Target, a DUF5301 domain-containing protein from Paenibacillus kribbensis: MGQVNLEEIDTIEIIKSDDNPTNERKITVSDPKEIHQIINEFSQIQLKKSNSSPPSSDSYWITIRSKQERKLGLIILGEKNIVIYKYNSANPKNSIVSYEIISGYNGKLIQNLFK

Starting design, a 94-residue minibinder: MSEEEKKEKLERKFSRHYNFLKVYDAEHEDLFKKELKKKVREYAPEMFKNRKRFFQLMRFAVLEAEAEIKEKEGIDIEVEVDSEALEELYEALQ

Modelled complex:
Amino acid sequence: MGQVNLEEIDTIEIIKSDDNPTNERKITVSDPKEIHQIINEFSQIQLKKSNSSPPSSDSYWITIRSKQERKLGLIILGEKNIVIYKYNSANPKNSIVSYEIISGYNGKLIQNLFK
Amino acid sequence: MSEEEKKEKLERKFSRHYNFLKVYDAEHEDLFKKELKKKVREYAPEMFKNRKRFFQLMRFAVLEAEAEIKEKEGIDIEVEVDSEALEELYEALQ
Repeated sequence: MGQVNLEEIDTIEIIKSDDNPTNERKITVSDPKEIHQIINEFSQIQLKKSNSSPPSSDSYWITIRSKQERKLGLIILGEKNIVIYKYNSANPKNSIVSYEIISGYNGKLIQNLFK
Repeated sequence: MSEEEKKEKLERKFSRHYNFLKVYDAEHEDLFKKELKKKVREYAPEMFKNRKRFFQLMRFAVLEAEAEIKEKEGIDIEVEVDSEALEELYEALQ
């Protein structure tokens, strides 16, 4: 996670996706304490760039907004991969980048939001 | 049915079923659909192997089309995928 100003984040939208559309769940987190907790957890994730195609897996599609504008997208694929979209990238070629998760990902945080 | 015939049938059905998209910029909706078609072509035939790949790669195709338009035109088009309508499209393609 880059240096995102936590006080400017309005919402975090999370879509839980699998192969059954009736199971797709969407939540929007707007409580500042919950937002800070989520961002702090994401900031601990260590990533390595990957050239692999996105794997077939259950996924979480996360959109972070500031001032109602999309700033960052994270697609968490299983517990092994994250694709990051930087909506404000100065170099559009690098606006969407795939990564492998090396360490620091705690899947329980996101899973508990859907309980 | 040949692979070319399947592709043509898909493109016709895809064109009729764009109702799975909520494009929040009506002025640029046609531009977005044009870019989306390009990304869908890039993901075929992988996109059509099973339900999970179809939904996953369609969502990636939408995201990448938004990014391409931002890169080329400087326009931030936000598009939402209606999952129930996308399911109807998937079933129509079977």

The site spans strands of the target carrying Trp61, Ile75, Leu77, Val83, Tyr85 and Ile96, bordered by loops and charged residues such as Glu24, Asp58 and Arg70. The binder faces it mainly with its third helix. All structures and binding effects here are computed, not measured in a laboratory. Swaps are always in the binder, and each candidate is built on and compared with the best design so far.

## Candidate 1

Asparagine in place of Lys52, with tryptophan in place of Glu87, has essentially no predicted effect on binding. Asn52 gives up a salt bridge to the target's Asp58 but hydrogen-bonds to its Ser56 and the Ser57 backbone, while Trp87 extends packing from the target's Pro21 to Asn20. Gains and losses may cancel, and the starting design stays.

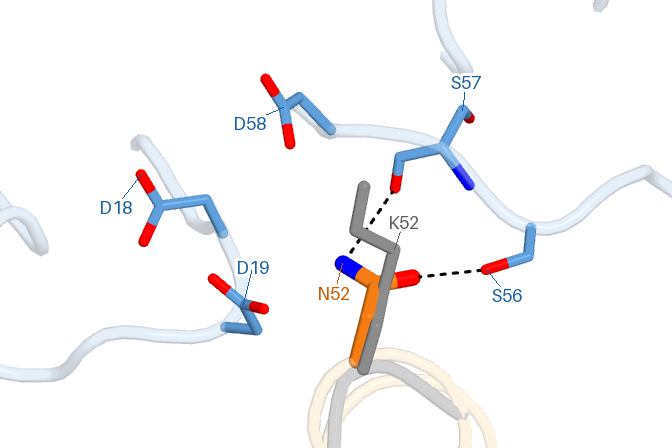
Asparagine in place of Lys52 near Asp19, Ser56, Ser57 and Asp58, with the old side chain gray, the new one orange and target residues blue. Throughout, dashed lines are the polar contacts of just the one model drawn; only those that persist from model to model count as bonds in the text.

## Candidate 2

The thing to know about methionine in place of Gln56, serine in place of Leu63 and leucine in place of Ala67 is that together they greatly weaken the predicted interaction. The original residues hydrogen-bond to the target's Pro55 backbone and cover its Tyr85 and Ile96. The candidate cannot be placed reliably on the target, so the cause remains open.

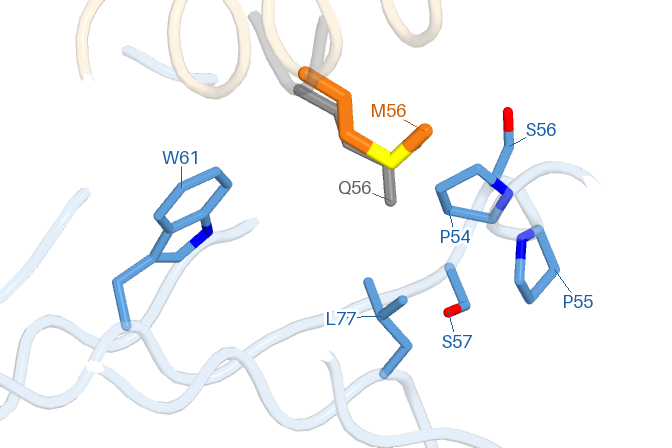
Methionine in place of Gln56, with the target's Pro55, Ser57 and Trp61.

## Candidate 3

Taken together, isoleucine in place of both Glu64 and Lys70 and tryptophan in place of Glu80 are a large predicted loss for binding. Of the three original residues, only Glu64 rests firmly on the target, at Ile96. No dependable binding arrangement emerges to explain the loss.

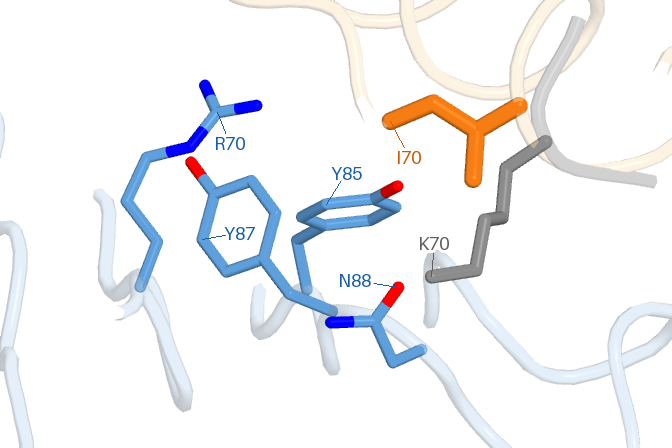
Isoleucine in place of Lys70, with the target's Tyr85, Tyr87 and Asn88.

## Candidate 4

Valine in place of Ala67, aspartate in place of Glu78 and tyrosine in place of Glu80 weaken predicted binding. Val67 keeps the target's Ile96 but loses its Tyr85, perhaps because a branched side chain fits poorly there. The shorter Asp78 pairs with the target's Arg70 instead of Arg65, and Tyr80 finds no lasting partner.

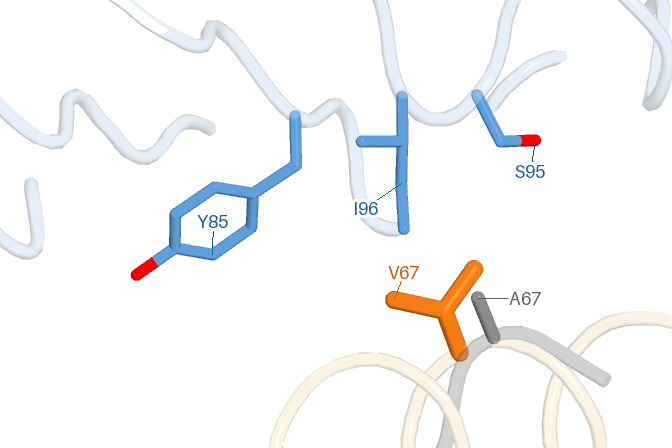
Valine in place of Ala67, with the target's Tyr85 and Ile96.

## Candidate 5

With isoleucine in place of Arg51, leucine in place of Phe60 and asparagine in place of Asp76, the modelled interaction weakens. Phe60 spans the target's Pro54, Trp61, Ile75, Leu77 and Val83, whereas leucine reaches only Pro54. Neutral Asn76 loses the salt bridge to the target's Arg70. New packing by Ile51 on the target's Pro21 apparently does not compensate.

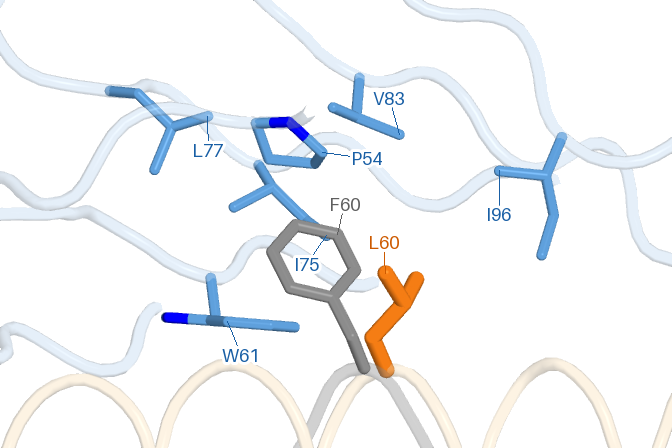
Leucine in place of Phe60, with the target's Pro54, Trp61, Ile75, Leu77 and Val83.

## Candidate 6

Lysine in place of Arg53, methionine in place of Ile77 and glutamine in place of Glu80 amount to a non-event for predicted binding. Lysine, also long and positive, preserves the hydrogen bond to the target's Pro54 backbone and the packing on its Ser56. Position 77 loses a backbone hydrogen bond to the target's Arg70, and Gln80 stays unengaged. The starting design remains the reference.

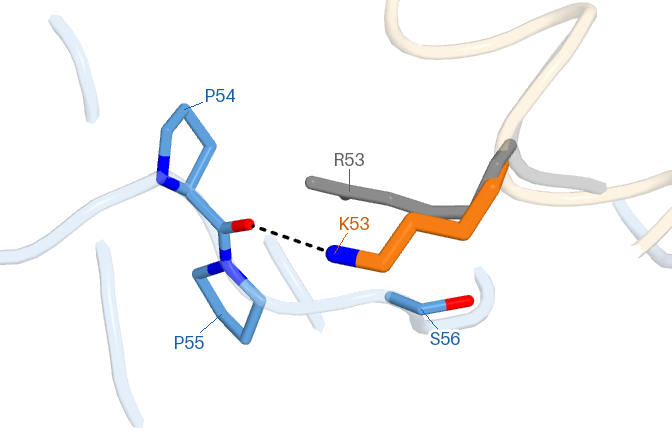
Lysine in place of Arg53, with the target's Pro54 and Ser56.

## Candidate 7

Arginine in place of Lys52, with alanine in place of Glu87, improves predicted binding. Arg52 retains the packing on the target's Asp19 and Ser57 and the salt bridge to Asp58, while Ala87 leaves its Pro21 and only grazes Thr22. Arginine's broad charged group may suit this acidic edge, but the contacts do not explain the gain. Both swaps are carried forward.

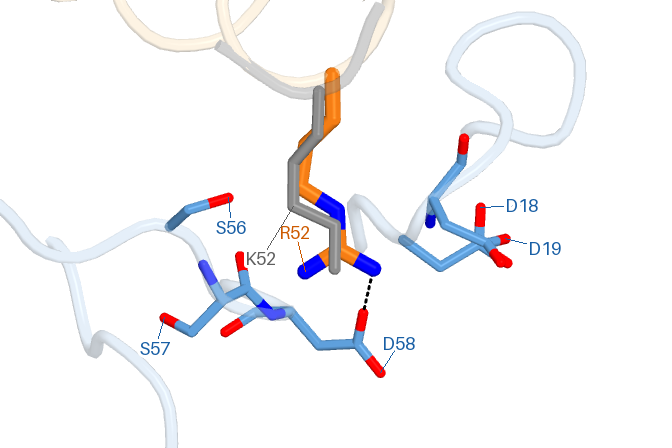
Arginine in place of Lys52, with the target's Asp19, Ser57 and Asp58.

## Candidate 8

The thing to know about lysine in place of Gln56, glutamate in place of Lys70 and glycine in place of Ala85 is that they weaken the computed interaction. Position 56 shifts its hydrogen bond from the target's Pro55 backbone to that of Ser57, and the binder's Arg53 loses its bond to the target's Pro54. Glu70 gains contacts with the target's Tyr87 and Asn88. Gly85, away from the interface, may loosen its helix.

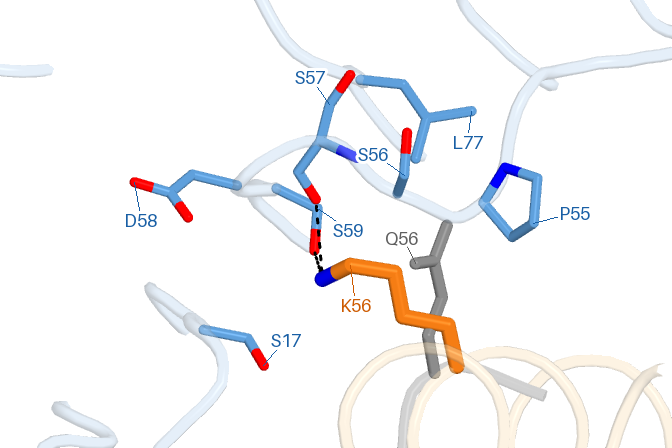
Lysine in place of Gln56, with the target's Pro55 and Ser57.

## Candidate 9

Threonine in place of Gln56, with aspartate in place of Val79, is a predicted loss for binding. Threonine seems too short to keep the hydrogen bond to the target's Pro55 backbone. Position 79 lies off the interface either way, though aspartate could unsettle the binder's strand.

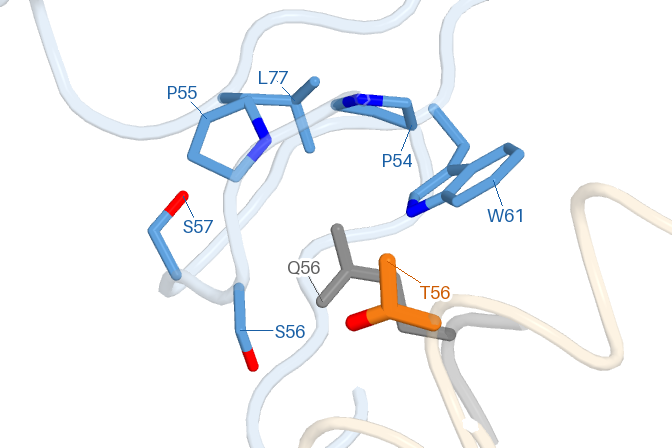
Threonine in place of Gln56, with the target's Pro55, Ser57 and Trp61.

## Candidate 10

Valine in place of Glu64, with aspartate in place of Glu66, sharply weakens predicted binding. Position 64 only brushes the target's Ile96 before and after. Asp66 keeps its charge but loses the salt bridge to the target's Arg70, suggesting that reach matters. The binder's Phe60 also trades the target's Trp61 for Ile96.

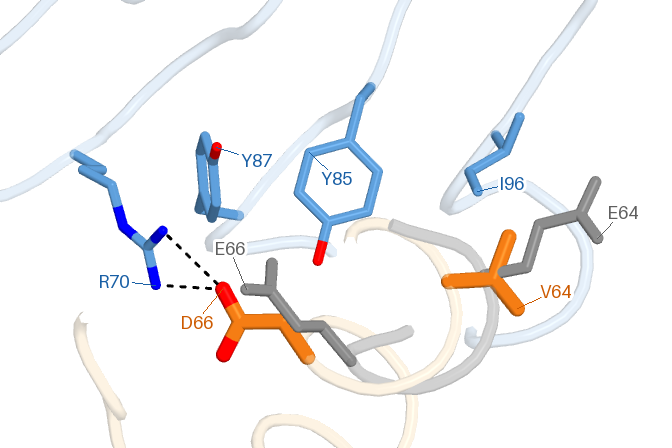
Aspartate in place of Glu66 and valine in place of Glu64, with the target's Arg70, Tyr85 and Ile96.

## Candidate 11

With arginine in place of both Gln56 and Asp76 and lysine in place of Glu80, the modelled interaction becomes much weaker. In the best design so far, Asp76 and Glu80 pair with the target's Arg70 and Lys26. Both salt bridges disappear, and Lys80 now sits near a like charge, which probably repels it. Arg56 bonds to the target's Ser57 backbone instead of Pro55, while the binder's Arg53 and Phe60 both lose the target's Pro54.

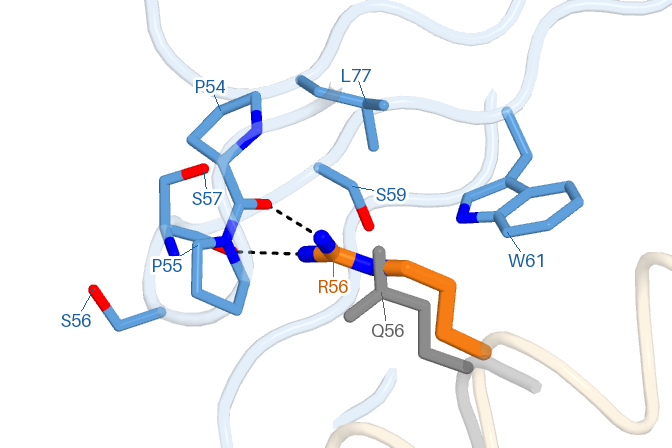
Arginine in place of Gln56, with the target's Pro54, Pro55 and Ser57.

## Candidate 12

Proline in place of Phe60, with methionine in place of Ile77, is a heavy predicted loss for binding. Pro60 keeps only the target's Trp61 and Ile75 and may distort the helix: farther along, the binder's Ala67 loses the target's Tyr85 and Ile96. Met77 retains the backbone hydrogen bond to the target's Arg70 and appeared in the neutral candidate 6, so proline is the likelier cause.

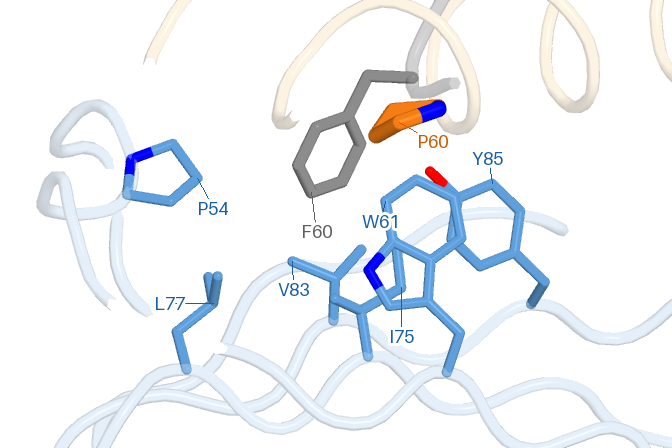
Proline in place of Phe60, with the target's Pro54, Trp61, Ile75, Leu77 and Val83.

## Candidate 13

Glutamate in place of Phe55, with phenylalanine in place of Leu63, greatly weakens predicted binding. Glu55 largely abandons the target's Pro21, a nonpolar surface better suited to an aromatic ring. Phe63 keeps the target's Tyr85 and reaches Trp61 and Ile75 but loses Ile96. Touching more residues need not mean a better fit.

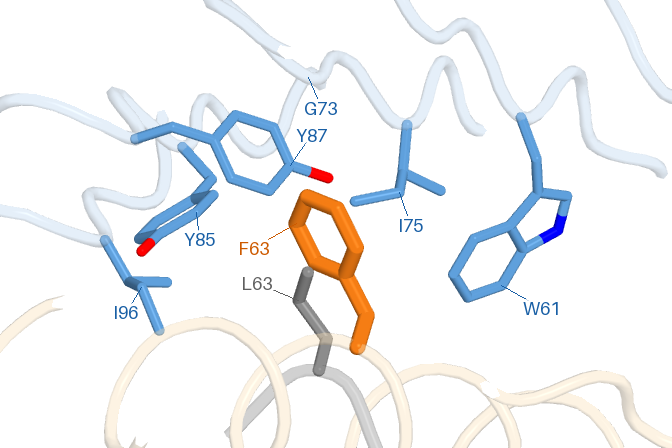
Phenylalanine in place of Leu63, with the target's Trp61, Ile75, Tyr85 and Ile96.

## Candidate 14

The thing to know about aspartate in place of Glu71 and phenylalanine in place of Ala87 is that they leave the predicted interaction about where it was. Asp71 still rests on the target's Pro92 but loses Lys93, and Phe87 packs against its Pro21. These peripheral positions appear tolerant, but neither swap is kept.

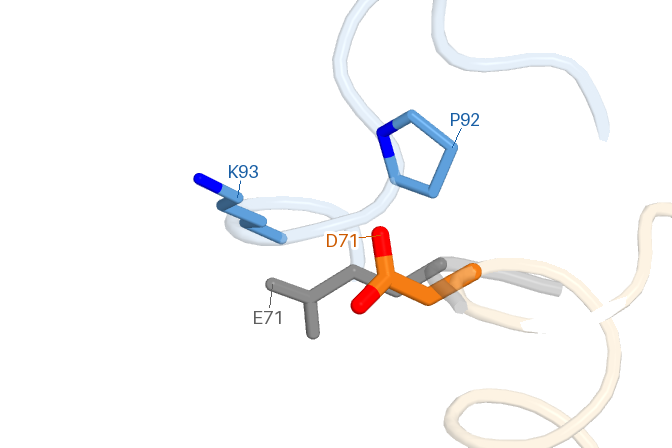
Aspartate in place of Glu71, with the target's Pro92 and Lys93.

## Candidate 15

Glutamate in place of Arg53, with glutamine in place of Glu66, is a large loss for computed binding. Glu53 hydrogen-bonds to the target's Ser56 but cannot donate a bond to the Pro54 backbone as arginine and lysine do. Gln66 has glutamate's length without its charge and, like Asp66, loses the salt bridge to the target's Arg70.

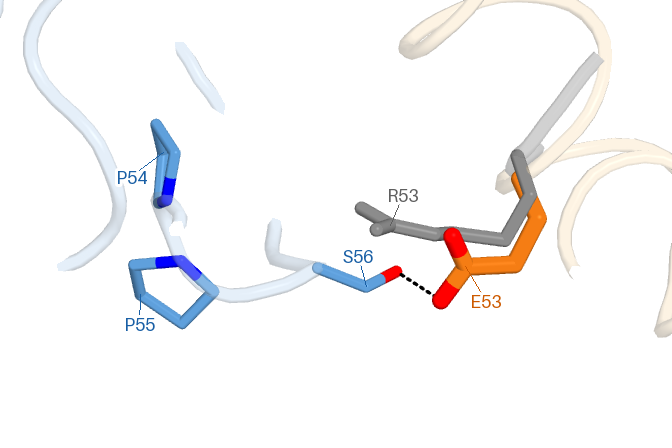
Glutamate in place of Arg53, with the target's Pro54 and Ser56.

## Candidate 16

Histidine in place of Arg52, with asparagine in place of Ala67, weakens predicted binding. His52 gains contacts with the target's Asp18 and Ser57 backbone but loses the Asp58 salt bridge. Asn67 exchanges packing on the target's Ile96 for hydrogen bonds to its Pro92 backbone and Ser95. Since candidate 1 tolerates losing that bridge, position 67 may matter more.

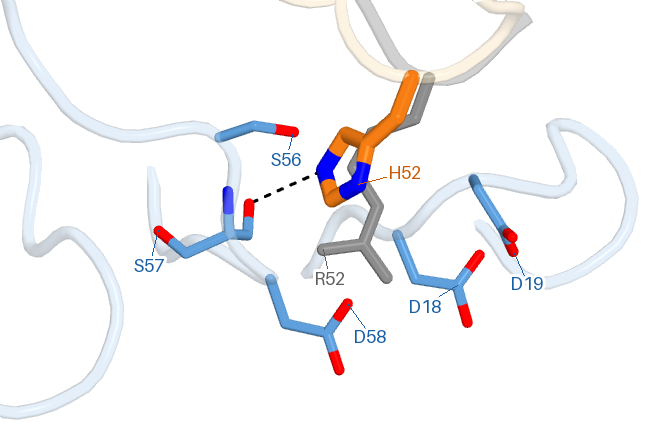
Histidine in place of Arg52, with the target's Asp18, Asp19, Ser57 and Asp58.

## Candidate 17

With arginine in place of Lys39 and proline in place of Ser83, the modelled interaction strengthens. Position 83 trades a hydrogen bond to the target's Glu24 for packing on its Pro21 and Glu24, plausibly a good use of proline's rigid ring. Position 39 makes no lasting contact either way. The binder's Asp76 gains packing on the target's Tyr87, while Ile77 loses its backbone bond to the target's Arg70. Both swaps are carried forward.

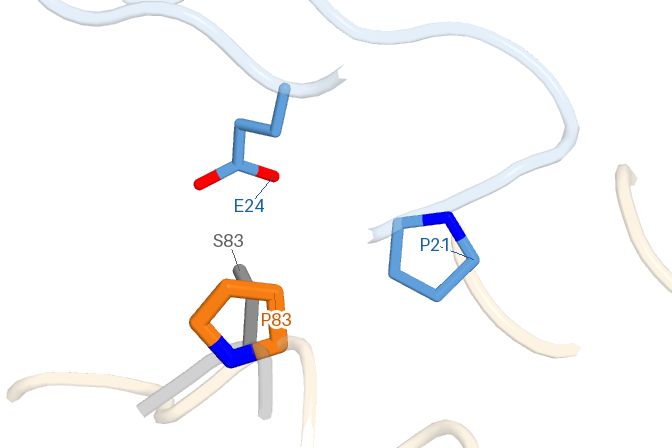
Proline in place of Ser83, with the target's Pro21 and Glu24.

## Candidate 18

Phenylalanine in place of Lys6, methionine in place of Val40 and valine in place of Ile77 are a predicted gain for binding. None of the new residues steadily touches the target, and only Ile77 grazed it before. The contacts offer no explanation, though better packing within the binder is possible. All three swaps are carried forward.

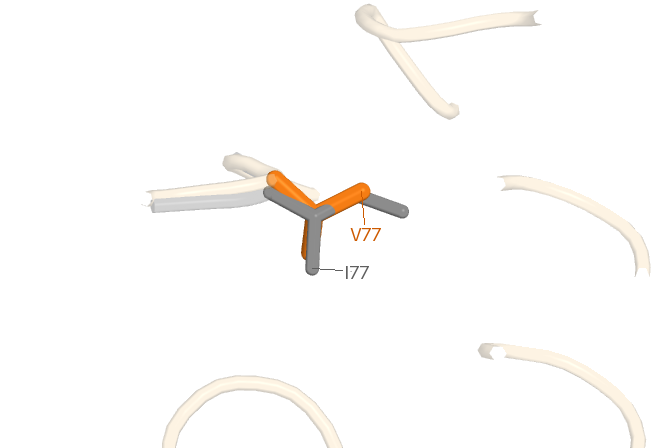
Valine in place of Ile77, with no target residue close enough to be drawn.

## Candidate 19

Isoleucine in place of Val62, tyrosine in place of Lys70 and glutamate in place of Asp76 sharply weaken predicted binding. Tyr70 exchanges a hydrogen bond to the target's Asn88 for contacts with its Asn88, Ser89 and Pro92. Glu76 keeps the salt bridge to the target's Arg70 but moves from Tyr87 to Asn88, and position 62 remains off the interface. The added bulk may shift the binder, whose Ala67 and Pro83 lose the target's Tyr85 and Glu24, respectively.

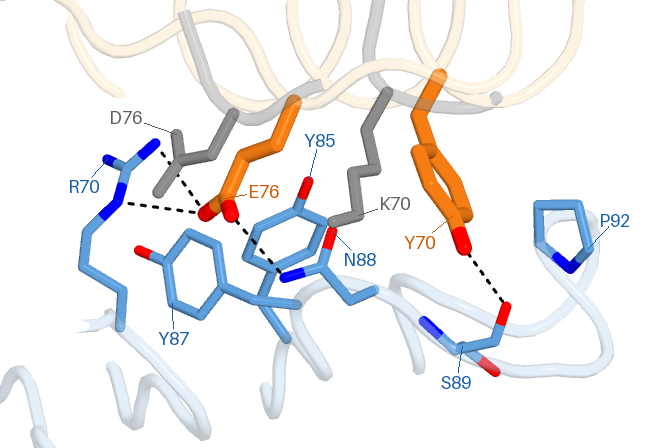
Glutamate in place of Asp76 and tyrosine in place of Lys70, with the target's Arg70, Tyr87, Asn88 and Pro92.

## What the predictions favor

The best design overall is candidate 18, carrying Phe6, Arg39, Met40, Arg52, Val77, Pro83 and Ala87. Its interface is modelled with confidence, and its predicted binding is far better than the starting design's.

Final design: MSEEEFKEKLERKFSRHYNFLKVYDAEHEDLFKKELKKRMREYAPEMFKNRRRFFQLMRFAVLEAEAEIKEKEGIDVEVEVDPEALAELYEALQ

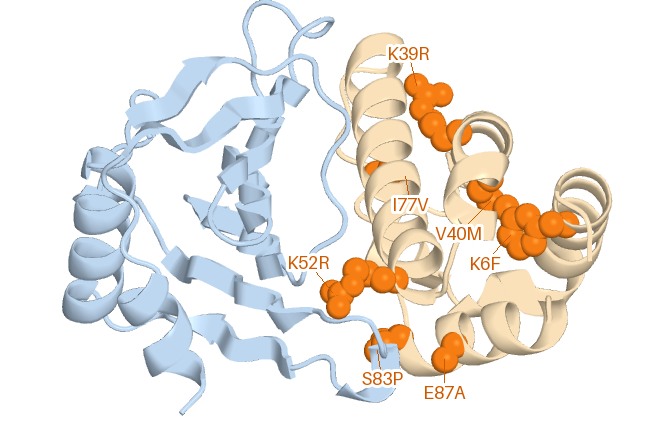
The final complex, with the target pale blue, the binder pale orange and side chains that differ from the start as orange spheres.

Because swaps come in groups, each position's role is an inference. The predictions favor a nonpolar center on the binder's third helix: aromatic Phe60 across the target's Pro54, Trp61, Leu77 and Val83, with medium-sized Leu63 and small Ala67 over its Tyr85 and Ile96. Nearby, the binder's Phe55 and Pro83 cover the target's Pro21.

Around that center, they favor positive side chains at binder positions 52 and 59, facing the target's Asp58 and Glu24, and hydrogen-bond donors, arginine or lysine at 53 and glutamine at 56, for its Pro54 and Pro55 backbone. The binder's acidic Glu66, Asp76, Glu78 and Glu80 answer the target's Arg70, Arg65 and Lys26.

The changes to avoid, on these predictions, are shrinking Phe60, resizing Leu63, enlarging Ala67, replacing Gln56, shortening or neutralizing Glu66, and reversing the charges that face the target.